Designing an antibody Fv against a DUF559 domain

The site on this DUF559 domain-containing protein from Alphaproteobacteria sets positively charged side chains beside aromatic and aliphatic ones. A binder faces the problem of covering nonpolar surface without stranding the neighboring charges away from water. All binding outcomes and structures here come from computation, not measurement.

Target sequence: MGDWLKQRAKEMRHEPVLYERRLWKLLRDRRLGGLKFRRQFTIGRYIVDFICFRHRLIVEADGPQHEDRAQDAARDKWLTEQGFRVLRFPNQQIENRRDEVIATILAAAEAKVTRD

Starting Fv: VH: QVQLQESGPGLVKPSETLSLTCSVSGGSISSGSSTWIRQPPGKGLEWVGYIFPDGSTNYNPSLKSRITISVAPSKNHFSLELTSMTAADTAVYYCARSPERDLPTAFYWGQGTLVTVSS VL: DIVMTQSPVSLPVTPGEPASISCNSSQSLFSDEGINYLDWYLQKPGQSPKLMIYLASIRDFGVPDRFSGSGSGTDFTLKISRVEAEDVGVYYCMQHYDGPNTFGPGTRVDIK

Here is the predicted structure of the unmutated complex.
């Protein structure tokens, strides 16, 4: 019982690649609404998990610490200044609320299309 | 921080082969793309070609069969050979790199090396 | 080859005033992915070129926000909202939509 909780906490701290891969399975090959995403793309010398240029949309799987980092705030500000919208999904949402993740991405893409 | 340094001869005789090397530090040439660009004195920039980590190349067709660009991943450098040099090939030669494989955009530049073709 | 043109050839500027440089391509640089494959470089006197803006509108890291890029298809513009003395040099556009990559002829920006 206690060993499972310790192992789970360790996995969440040290497996950001797992949740990035789960998102990629949703996004690759235009699977989500025909949207084209590039994976692990370098922009402004930052690396973003997924980027859709047509809709200026960045999607990331993010660990529990992202909201407290000043570096993340500066990165998001810079990306927003370039015209990108950053969508972050906590690992638990990717794991347990997949339909919400899909709906949020599609809604963001639809709004951007009508303006551009 | 990524740094690029060109090396090679500053003087090449007509009809001979230019051989330049770009040494890369602070980043791996096993990802992204590696590029050569040249600038004749007092003139604009001209794209020579680029190479991907898998060895595939994209060459300027005006220089076509005279170009060879290659990588040496174990030494973390890439090179340019340009055969049959003429006075028209006198230029500053720059190496450049993109950390992004899908973009040949020159994010990092060497300081350039002047190559003069003279007898 | 995609032919790139730039105007003006030379642009004398007064510090503090806006400046605008145009770049035209002989064919569209716009893809169905929504990307314009157009970059802007600045070569300051005696220096190597430096990337300023890529994919038409994205500022490279560390480039001041007074620089902006716009345009799509065949017509592109680099703007400097308030020119500073350090902005002098030759500005080149470059396309990488189709091979070979080609540069514009350059626009020289000098202080009046």

Binder residues are marked HC (heavy chain) or LC (light chain), and unmarked residues are the target's. Numbering runs sequentially along each chain. Each mutant is made from the parent, the best design so far.

1. The edits are LC I35D/Y37E/Y54T/R59Q. In the parent, LC I35 rests against F53, LC Y37 hydrogen-bonds to R38, LC Y54 meets I43 and the G44 backbone, and the LC R59 backbone bonds to Q82. The set is a large predicted loss for binding. No reliable complex emerges, though placing a charge against F53 is a plausible cost.

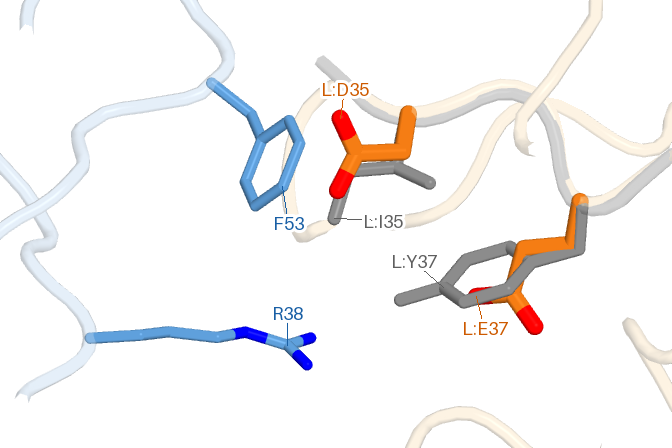
LC I35D/Y37E overlaid on the parent's pose near R38 and F53, with old side chains gray, new ones orange and target residues blue. Only one of the repeated predictions is pictured each time, with dashes for its possible hydrogen bonds; the text counts only contacts that most of the models share.

2. LC I58A/R59K/F61A alters residues that contact, respectively, I43 and F84, Q82, and G44 and R45. Predicted association is strongly disfavored relative to the parent. The binding geometry is uncertain, but the two alanines probably leave nonpolar surface uncovered.

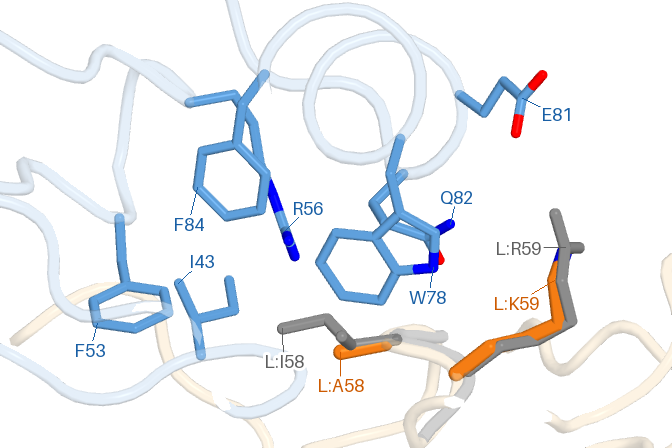
LC I58A/R59K overlaid on the parent's pose near I43, Q82 and F84.

3. HC D102E/F107Y comes with LC G34S/S57A. HC D102 forms a salt bridge with R38, while the other three only graze the target. Computed affinity decreases sharply. The edits are chemically mild, and without a dependable structure the contacts offer no explanation.

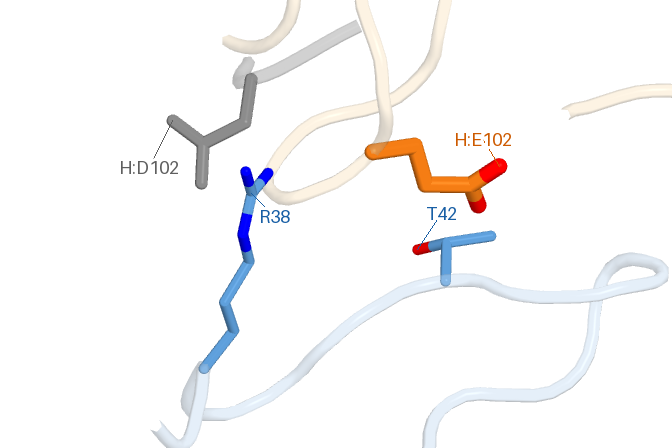
HC D102E overlaid on the parent's pose near R38 and T42.

4. LC D32E/G34P/I35Q/F61W changes a backbone partner of R54, a glycine near F53 and R54, the isoleucine on F53, and the ring on G44 and R45. Modelled binding is severely impaired. The mutant cannot be placed with confidence; proline may distort the first LC loop, or glutamine may suit F53 poorly.

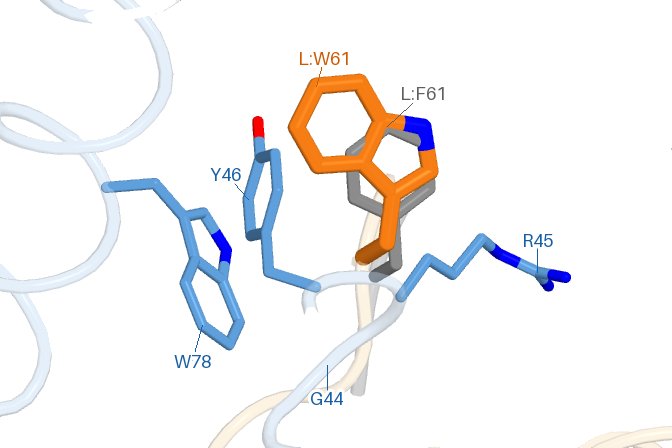
LC F61W with G44, R45, Y46 and W78.

5. HC P99D/E100D/D102Q is joined by LC D60E. HC P99 brushes T42, HC E100 contacts F41 and the T42 backbone, and HC D102 and LC D60 pair with R38 and R45, respectively. The combination is a large predicted loss. With no trustworthy geometry, the cost cannot be assigned to any one edit.

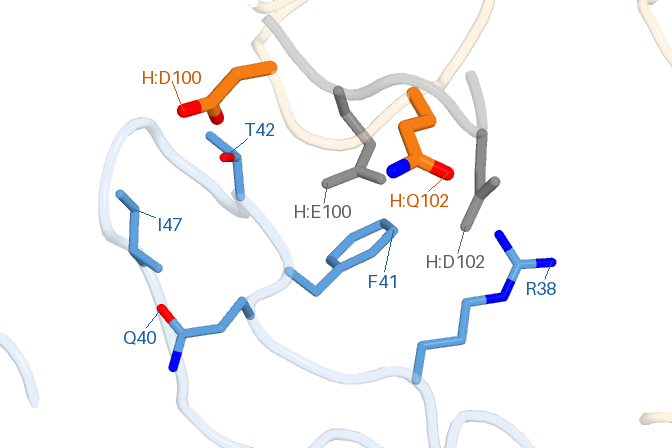
HC E100D/D102Q overlaid on the parent's pose near R38, F41 and T42.

6. HC E100H accompanies LC E33W/I35D. HC E100 lies on F41 and LC I35 on F53, while LC E33 touches K36, pairs with R38 and bonds backbone to backbone with R54. Association is computed to be heavily disfavored. The new contacts are unresolved, but removing a countercharge for R38 and a nonpolar partner for F53 could both hurt.

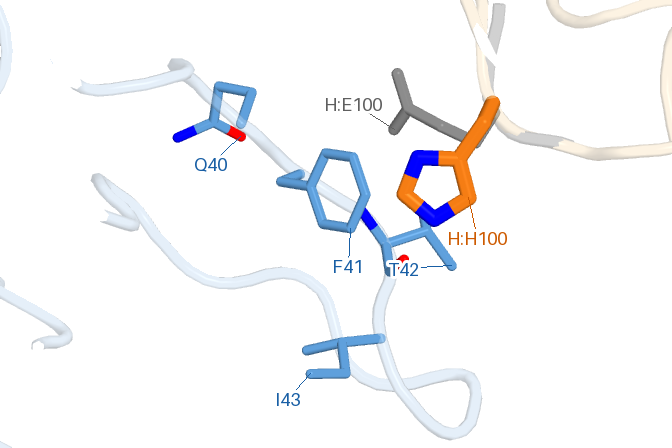
HC E100H overlaid on the parent's pose near F41 and T42.

7. HC F107E comes with LC Y54L/S57G/D98N. Only LC Y54 has firm contacts, with I43 and G44; HC F107 skims R45, and LC S57 skims R56 and Q82. Predicted affinity increases, and this mutant becomes the parent. LC L54 makes no lasting contact, and R45 loses both HC Y108 and LC D60, while LC I58 gains Q82. That new packing may help, but the contacts do not readily explain the gain.

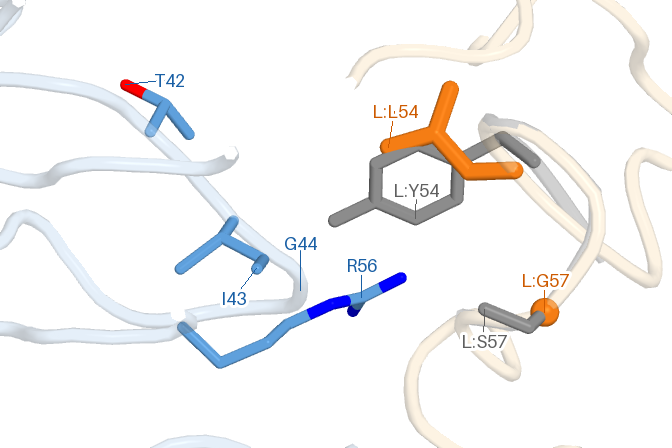
LC Y54L/S57G with I43, G44 and R56.

8. HC F52K/E100D/D102Q changes a noncontacting residue, the glutamate on F41 and T42, and the aspartate paired with R38. Modelled binding is improved, and the edits are kept. HC D100 retains the hydrogen bonds to T42. HC Q102 trades the salt bridge for a bond to the R39 backbone and contact with F41, and LC E33 now also lies against R38, which may compensate. Two of these edits appeared in mutant 5, so accompanying changes evidently matter.

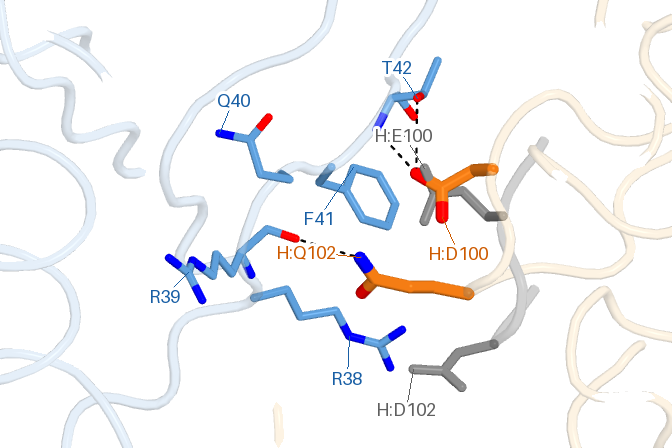
HC E100D/D102Q with R38, R39, F41 and T42.

9. HC P99G/P104V is combined with LC D60A/P100T. HC P99 sits against T42, LC D60 grazes G44 and W78, and the others have no stable contact. The set is a predicted gain for binding and is carried forward. HC G99 and LC A60 touch the target only lightly. No new contact explains the result, although replacing prolines might let the loops settle better.

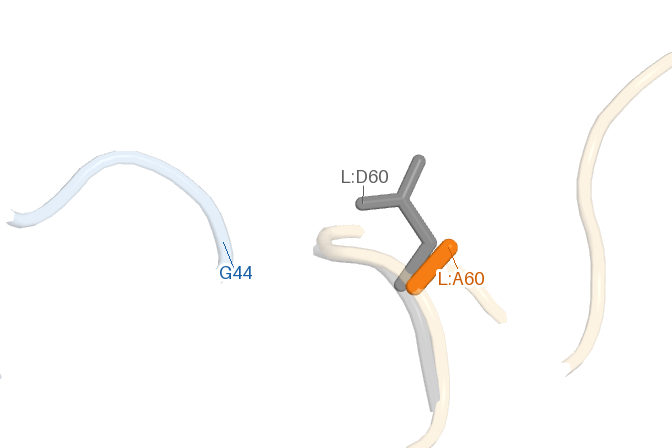
LC D60A with G44.

10. HC D54S/D100G comes with LC Y37K/L54Y. HC D100 holds F41 and T42, LC Y37 bonds to R38, and the other two lack steady partners. Predicted association is strongly disfavored relative to the parent. HC G100 loses the T42 bonds, and LC K37 puts a positive charge beside R38. Together these probably outweigh the bond that LC Y54 regains with the G44 backbone.

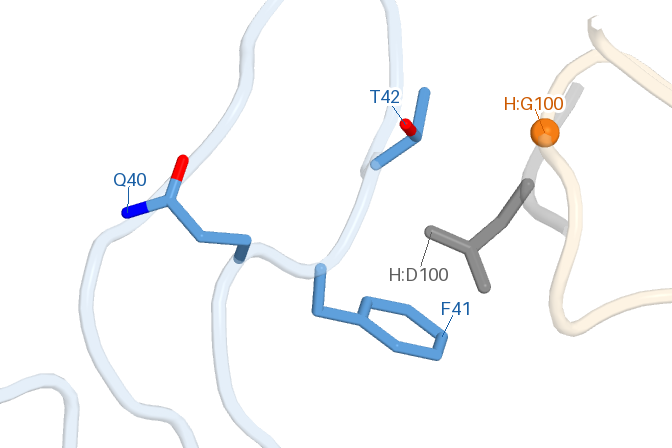
HC D100G with Q40, F41 and T42.

11. HC G99S accompanies LC I35E/I58H/R59T. HC G99 brushes T42, LC I35 covers F53, LC I58 covers I43, Q82 and F84, and the LC R59 backbone bonds to Q82. Computed affinity decreases steeply. No reliable arrangement is found, but polar replacements for both isoleucines likely match their nonpolar partners poorly.

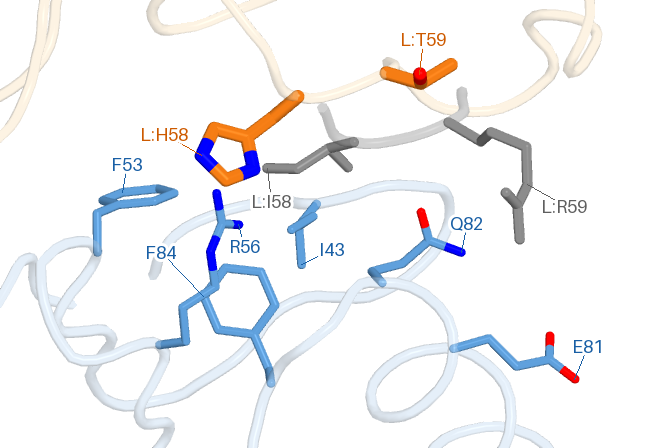
LC I58H/R59T with I43, Q82 and F84.

12. HC G99N/D100N/Q102H is paired with LC E33D. The HC residues line R38, R39, F41 and T42, while LC E33 spans K36, R38 and R54. Modelled binding is greatly impaired. HC H102 keeps the R39 bond, but HC N100 hydrogen-bonds only to the backbone of T42. LC D33 retains just its salt bridge, and the loop's backbone bonds to R54 vanish. Aspartate may be too short to reach R38 with that loop seated.

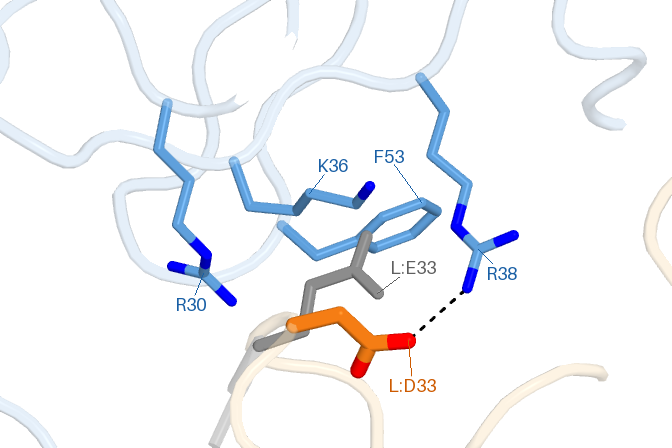
LC E33D with R30, K36, R38 and F53.

13. HC D100N/E107L comes with LC G34N/R59Y. HC D100 bonds to T42 and LC R59 to Q82, while the others make glancing contacts. This is a large predicted loss for binding. LC Y59 preserves the backbone bond and LC N34 meets R54, but HC N100 releases T42, and LC packing on R38, Y46 and Q82 recedes. A new backbone bond from HC G99 to T42 apparently cannot make up the difference.

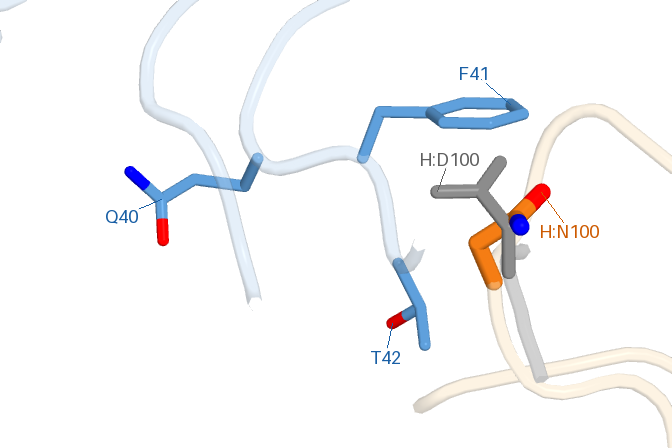
HC D100N near F41 and T42, with the parent overlaid on the mutant's pose.

14. HC Q102E/L103F/E107Q changes the glutamine on R38 and R39, the leucine on F41, and a glutamate skimming G44. Predicted association is disfavored relative to the parent. HC E102 forms a salt bridge with R38 and HC F103 spreads over R38, F41 and F53, yet HC D100 loses T42. The added bulk or charge may shift the loop off a more valuable contact.

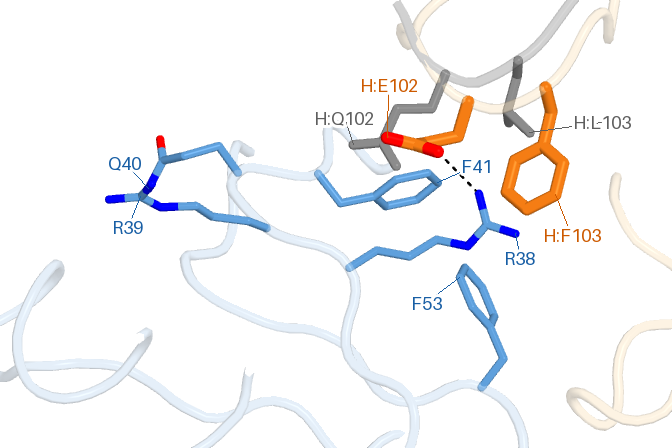
HC Q102E/L103F with R38, R39, F41 and F53.

The best design is mutant 9, predicted to bind far better than the start, with a confidently modelled interface. It carries HC F52K/P99G/E100D/D102Q/P104V/F107E and LC Y54L/S57G/D60A/D98N/P100T.

Final Fv: VH: QVQLQESGPGLVKPSETLSLTCSVSGGSISSGSSTWIRQPPGKGLEWVGYIKPDGSTNYNPSLKSRITISVAPSKNHFSLELTSMTAADTAVYYCARSGDRQLVTAEYWGQGTLVTVSS VL: DIVMTQSPVSLPVTPGEPASISCNSSQSLFSDEGINYLDWYLQKPGQSPKLMILLAGIRAFGVPDRFSGSGSGTDFTLKISRVEAEDVGVYYCMQHYNGTNTFGPGTRVDIK

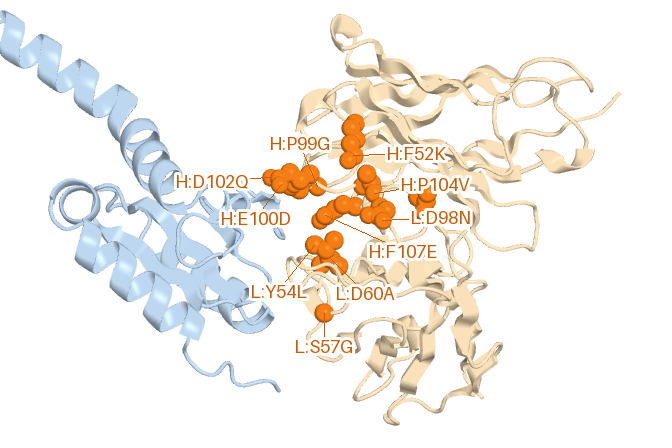
The final complex, with the target pale blue, the binder pale orange and side chains that differ from the start as orange spheres.

Because the edits always come in groups, preferences at single positions are inferences. The predictions favor nonpolar side chains over the target's hydrophobic patches: LC I35 and LC L55 on F53, LC I58 on I43 and F84, LC F61 against Y46 and W78, and HC L103 on F41. Around these they favor polar groups of suitable reach: HC D100 bonded to T42, HC Q102 to the R39 backbone, and LC E33 and LC Y37 to R38, supported by LC backbone bonds to R54 and Q82. They disfavor sets that shrink the nonpolar residues or make them polar, shorten LC E33, put positive charge beside R38, or add contacts at the expense of the bonds between HC D100 and T42.